Client: My target is an ABM domain-containing protein from bacteria: MLSLTVNLQVKPGHLENFLDAIKTNAERSFTDEPGCHYFDVSQDIDDDHHFMFFELYDDRDAVEDHRNAPHFKQWRKAVAEHVVPGSQKSVLAHRVFHHQ

The starting minibinder is: MSFEEFLELEKRIFGHLEEKLRKKKHITEKEMKNARARYAKVVRLALQFIRLNNVSKEELKKLLEIILRQEEVLEELKKKQ

Computed backbone of the complex, before any changes:
């Protein structure tokens, strides 16, 4: 299992368009990618323009499938338009422990 | 998740691929792996729906029919590897 953690800052006035774009990317990732196990989108309770994603993939092939998906290509266009340039930070990691 | 939302998700995860995969004469190892992963997602969503709701007899019957039919599809696809 590989986790992908994302942090980013949404541009002032872009929240609605950003939320529409990430909802589509998250939903399509789960439904259309057999190797996408989980895709959570969280909004910082202290900064409503700061968002965090937690994504879970079976392996590196699943991550590659995600990056080649049509919904991910649309997501990249939305990032260019709605996300503060340079604010997106992503970490791909091995899942060491989980409960349940 | 409502029962209607489950049906939409099931259709998108597995239901659209059922006819496509059945029409193929040969199924690759990757296609079979992907079909099993999609089935596992539908089973997980069905269990989540049952856990979080008061499931009617009609809903339970439909969930079982979907799961059993998808199992049959996987058995048919396995024969095409």
């Amino acid at each position: 299992m590989l986790s992908l953690t994302v942090n980013l800052q949404v541009k002032p006035g872009h929240l609605e368009n950003f939320l529409d774009a990430i909802k589509t990317n998250a939903e399509r990732s789960f439904t259309d990618e057999p190797g996408c196990h989980y895709f959570d989108v969280s909004q910082d309770i202290d900064d409503d323009h700061h968002f965090m994603f937690f994504e879970l993939y079976d392996d590196r092939d699943a991550v590659e499938d995600h990056r080649n998906a049509p919904h991910f290509k649309q997501w990249r266009k939305a990032v260019a338009e709605h996300v503060v340039p340079g604010s997106q930070k992503s970490v791909l990691a091995h899942r060491v422990f989980h409960h349940q | 998740m409502s029962f209607e939302e489950f049906l939409e998700l099931e259709k998108r995860i597995f239901g659209h691929l059922e006819e496509k995969l059945r029409k193929k004469k040969h199924i690759t190892e990757k296609e079979m792996k992907n079909a099993r992963a999609r089935y596992a997602k539908v089973v997980r969503l069905a269990l989540q729906f049952i856990r979080l709701n008061n499931v009617s007899k009609e809903e339970l019957k439909k969930l079982l029919e979907i799961i059993l039919r998808q199992e049959e599809v996987l058995e048919e696809l396995k024969k095409k590897q």

Where do they meet?

Consultant: The site centres on the target's Pro34 loop, with Phe30, Thr31 and His37 nearby, along with the acidic Asp32, Asp58, Asp59 and Asp65. The binder's helix 2 makes most contacts, helped by helix 1. All structures and binding effects here are predicted by computation, not measured. Each variant is built on and compared with the baseline, the best design so far.

Client: What do p.Leu9Gln and p.Lys33Pro do?

Consultant: The variant ranks worse, with no reliable placement on the target. Binder Leu9 only grazes target Thr31, but Lys33 forms a salt bridge with target Asp59. Proline removes that charge and may distort helix 2, though either mutation could be responsible.

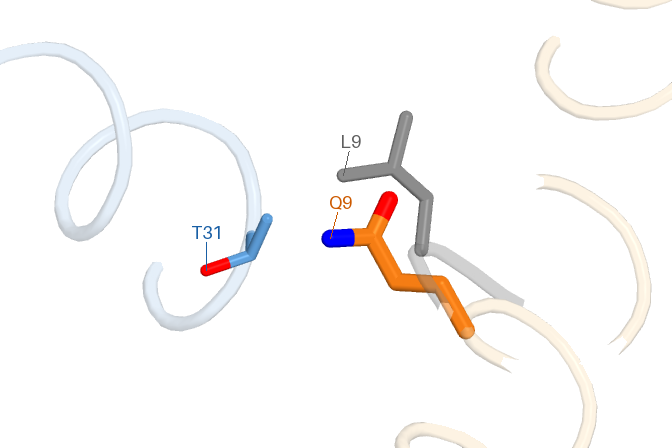
p.Leu9Gln overlaid on the baseline pose near target Thr31, with the old side chain gray, the new orange and target residues blue. The close-ups each come from a single predicted structure, whose polar contacts are dashed; the discussion ignores those that don't recur across predictions.

Client: And p.Arg12Met with p.Lys41Phe?

Consultant: It ranks worse, and its pose is uncertain. Binder Arg12 pairs with target Asp32 and hydrogen-bonds to Thr31, while binder Lys41 hydrogen-bonds to the target backbone at Phe30, Glu33 and Cys36. Neither nonpolar replacement can supply those bonds.

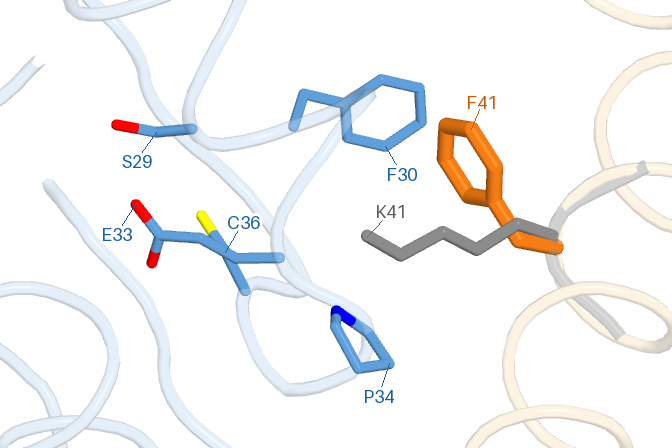
p.Lys41Phe overlaid on the baseline pose near target Phe30, Glu33 and Cys36.

Client: How about p.Ile13Arg, p.Lys33Ile and p.Lys41Leu?

Consultant: Together they rank worse, without a dependable pose. A charge replaces the isoleucine resting on target Thr31, and both binder lysines lose the amino groups behind their polar contacts. Any of these could matter.

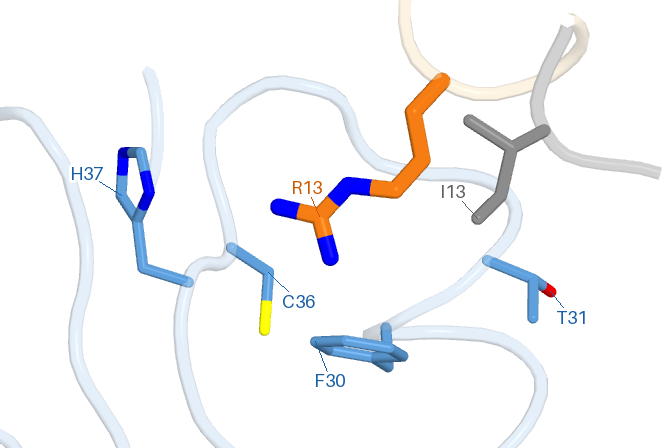
p.Ile13Arg near target Phe30 and Thr31.

Client: What about p.Arg38Tyr, p.Lys41Phe and p.Leu45Ile?

Consultant: This ranks worse and cannot be placed confidently. Binder Arg38 hydrogen-bonds to the target backbone at Thr31 and Asp32, and rings may fit poorly where it and Lys41 reach in. The binder's Leu45, against target Phe30, changes shape too.

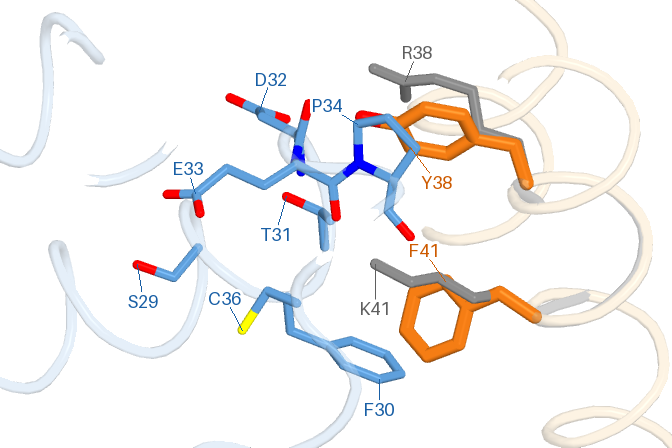
p.Lys41Phe and p.Arg38Tyr overlaid on the baseline pose near target Phe30, Thr31 and Pro34.

Client: And p.Arg12Gln, p.Lys23Thr and p.Asn34Gln?

Consultant: They rank worse, leaving the docking unclear. Glutamine cannot keep Arg12's salt bridge to target Asp32, and it lengthens the binder side chain lying against target Pro34. Binder Lys23 has no lasting target contact to lose.

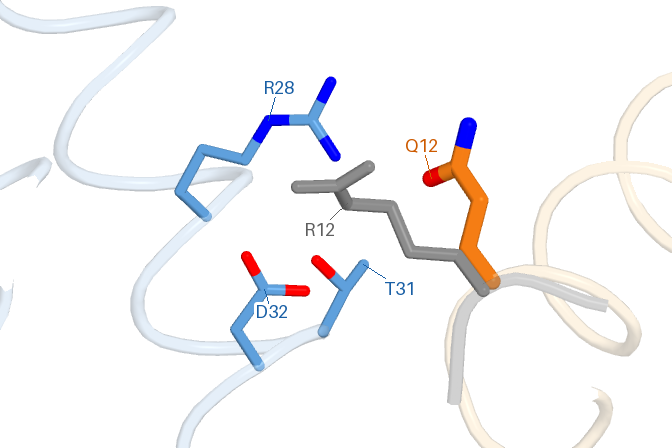
p.Arg12Gln near target Arg28, Thr31 and Asp32.

Client: What happens with p.His16Pro and p.Ala37Asn?

Consultant: The pair ranks far better and becomes the baseline. Binder Ala37 simply rests on target Pro34. Asn37 keeps that contact, touches target His37, and hydrogen-bonds to the target's Pro34 backbone and Asp58. Binder Lys33 gains a salt bridge to that aspartate, while Arg38 loses its backbone bonds. A small amide seems well suited here, but Pro16, though off the interface, may contribute by altering helix 1.

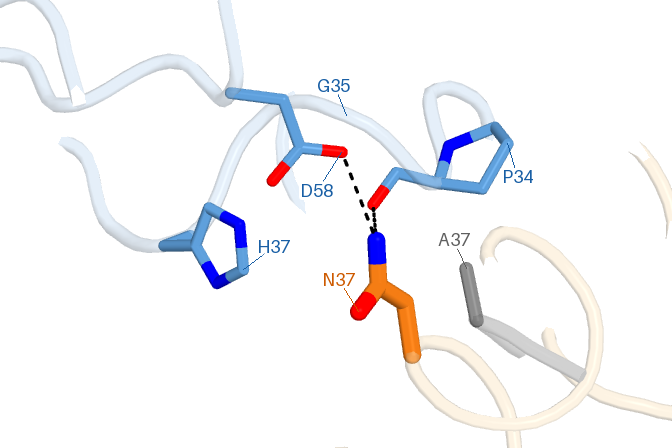
p.Ala37Asn near target Pro34, His37 and Asp58.

Client: How about p.Glu8Lys, p.Leu17Ser and p.Leu47Ala?

Consultant: This variant ranks better, so all three carry forward. None of these binder positions touches the target steadily, before or after, so contacts do not explain the gain.

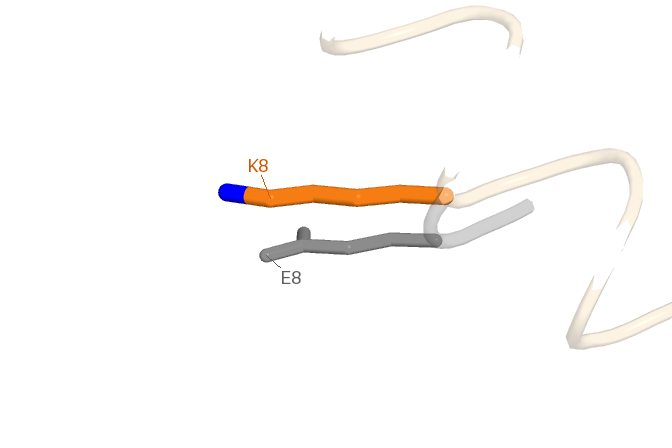
p.Glu8Lys, with no target residue close enough to draw.

Client: And p.Arg12Met with p.Asn37Tyr?

Consultant: That ranks far worse. Binder Met12 still touches target Thr31 but loses the hydrogen bond there and the salt bridge to Asp32. Binder Tyr37 keeps a bond to target Asp58 but none to the Pro34 backbone. Packing apparently cannot replace these polar contacts, though the two effects cannot be separated.

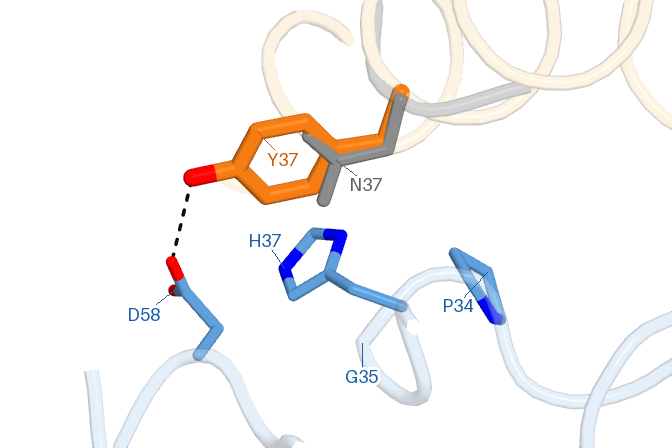
p.Asn37Tyr near target Pro34, His37 and Asp58.

Client: What do p.Arg12Ala, p.Lys30Phe and p.Asn34His give?

Consultant: A far worse ranking, and no trustworthy pose. Alanine removes binder Arg12's bonding groups, phenylalanine puts a nonpolar ring near target Asp65, and histidine adds bulk beside target Pro34. Each is a plausible cost.

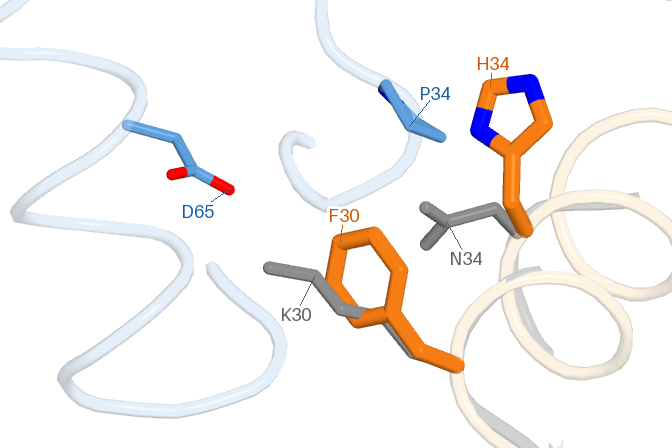
p.Lys30Phe and p.Asn34His overlaid on the baseline pose near target Asp65 and Pro34.

Client: And p.Leu9Val, p.Lys33Arg and p.Arg38Val?

Consultant: The combination ranks worse. Binder Val9 still brushes target Thr31, Val38 still meets target Pro34, and Arg33 forms salt bridges with target Asp58 and Asp59. The contacts offer no clear reason for the drop.

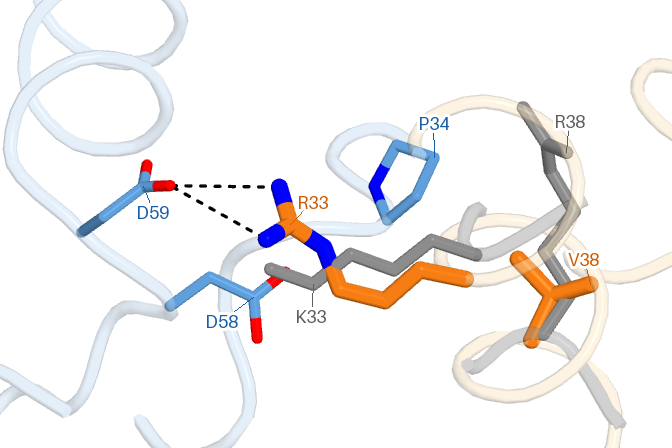
p.Lys33Arg and p.Arg38Val near target Pro34, Asp58 and Asp59.

Client: What about p.Arg12Gln, p.Lys41Glu and p.Leu45Ala?

Consultant: These rank far worse, with no convincing placement. Binder Glu41 would point a negative charge at the target backbone oxygens that suit lysine. Alanine offers target Phe30 less surface, and glutamine lacks the charge to pair with target Asp32.

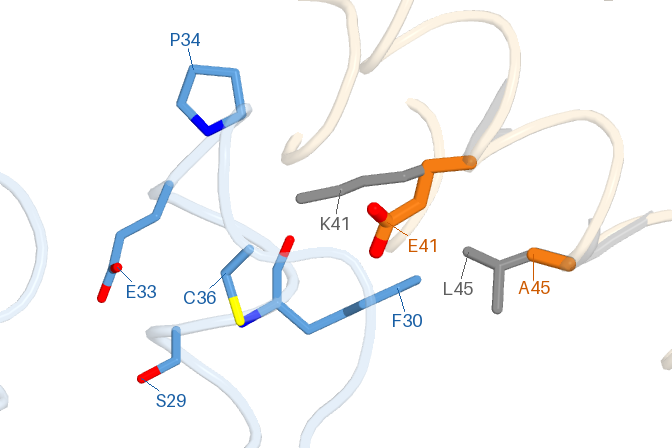
p.Lys41Glu and p.Leu45Ala overlaid on the baseline pose near target Phe30, Glu33 and Cys36.

Client: How does p.Lys20Glu fare?

Consultant: It ranks better and joins the baseline. Neither residue at this helix 1 position makes steady target contact, although binder Lys41 gains packing against target Pro34. The benefit is presumably indirect.

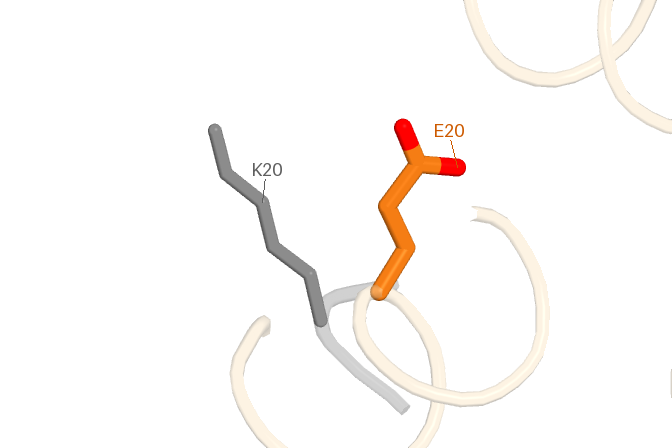
p.Lys20Glu, with no target residue close enough to draw.

Client: And p.Lys30Tyr?

Consultant: Tyrosine ranks worse. Binder Lys30's salt bridge with target Asp65 becomes a hydrogen bond, and binder Lys33 stops packing against target Asp58. This acidic patch seems to prefer a positive partner.

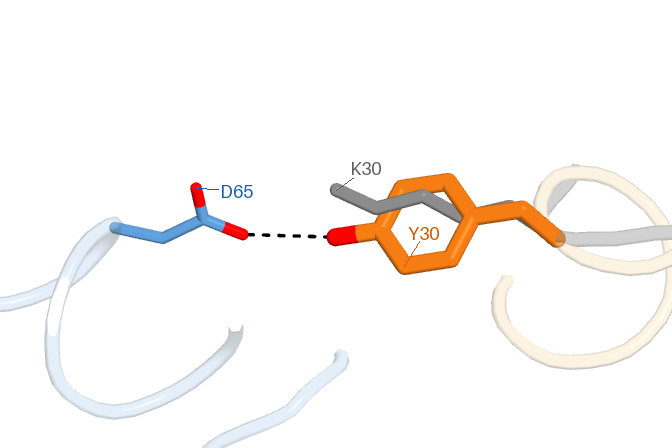
p.Lys30Tyr near target Asp65.

Client: What does p.Lys41Ile do?

Consultant: It ranks far worse, and the pose becomes unreliable. This isolates binder Lys41, whose amino group bonds to the target backbone while its long stem lies against target Phe30 and Pro34. Isoleucine has neither the reach nor the donor group. Missing donors may also hurt the earlier phenylalanine, leucine and glutamate variants.

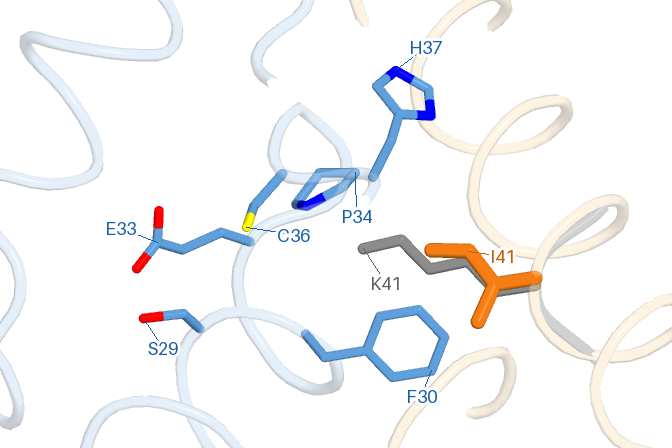
p.Lys41Ile overlaid on the baseline pose near target Phe30, Glu33, Pro34 and Cys36.

Client: How about p.Lys11Glu, p.Asn34Phe and p.Arg38Phe?

Consultant: The variant ranks far worse and has no well-defined pose. Binder Asn34 and Arg38 both lean on target Pro34, so two rigid rings may crowd that loop. Binder Lys11 lies off the interface, but its charge reversal could also count.

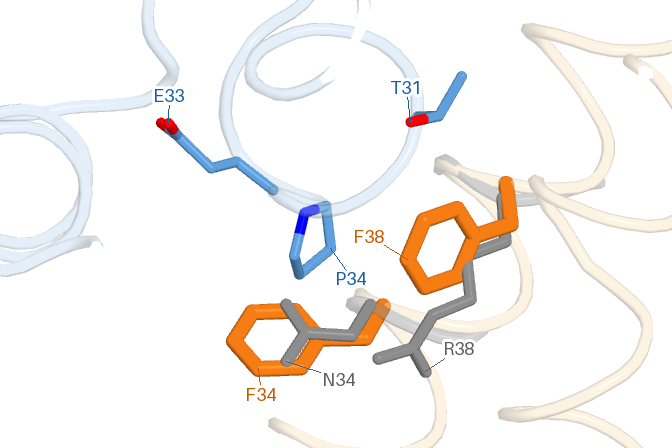
p.Arg38Phe and p.Asn34Phe near target Thr31, Glu33 and Pro34.

Client: And p.Arg44Lys?

Consultant: It ranks about the same, and the baseline stays. Binder Arg44 hydrogen-bonds to the backbone of target His37, whereas lysine only skims target Phe30, His37 and Tyr38. That bond appears dispensable.

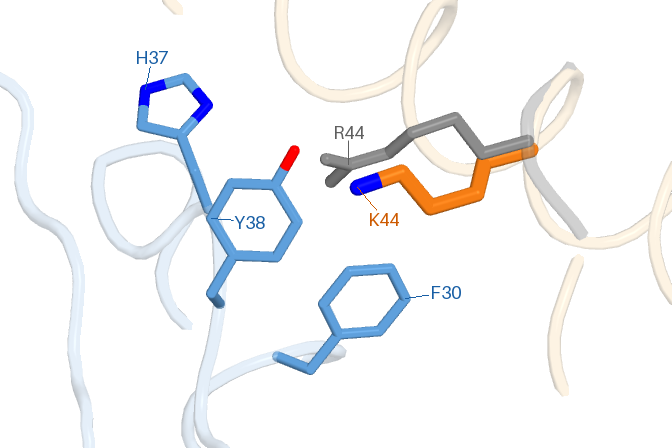
p.Arg44Lys near target Phe30, His37 and Tyr38.

Client: What about p.Leu45Ile?

Consultant: The ranking is essentially unchanged, so leucine stays. Both side chains sit against target Phe30, suggesting that either hydrophobic shape serves.

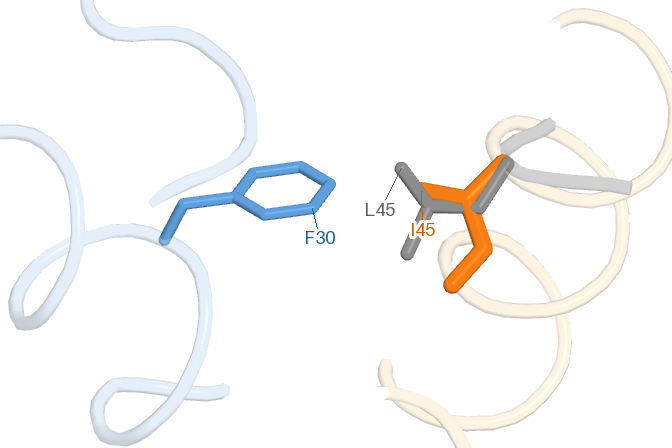
p.Leu45Ile near target Phe30.

Client: Which design is best overall?

Consultant: The current baseline: MSFEEFLKLEKRIFGPSEEELRKKKHITEKEMKNARNRYAKVVRLAAQFIRLNNVSKEELKKLLEIILRQEEVLEELKKKQ

It carries p.Glu8Lys, p.His16Pro, p.Leu17Ser, p.Lys20Glu, p.Ala37Asn and p.Leu47Ala. It ranks far better than the start, with a confidently predicted interface.

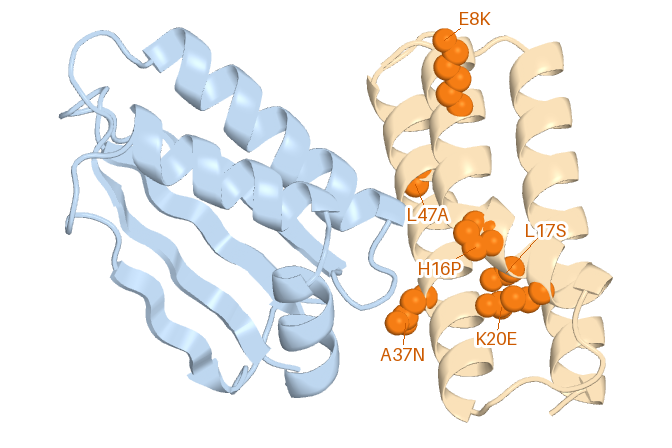
The final complex, with the target pale blue, the binder pale orange and side chains that differ from the start as orange spheres.

Client: So what does this target want from a binder?

Consultant: The predictions most clearly favor lysine at binder position 41, donating hydrogen bonds to the target backbone around Pro34. They also favor a positive charge at binder position 30, facing target Asp65.

On evidence from combined mutations, they favor Arg12 facing target Asp32, Lys33 facing target Asp58 and Asp59, and the compact amide of Asn37 linking the target's Pro34 backbone to Asp58. Binder position 44 accepts arginine or lysine, and position 45 takes leucine or isoleucine against target Phe30. Positions off the interface can matter too.

The modelled results argue against nonpolar or acidic residues at binder position 41 and against trading salt bridges for neutral contacts. More tentatively, they discourage proline within helix 2 and aromatic rings at binder positions 34, 37 and 38, around the target's Pro34.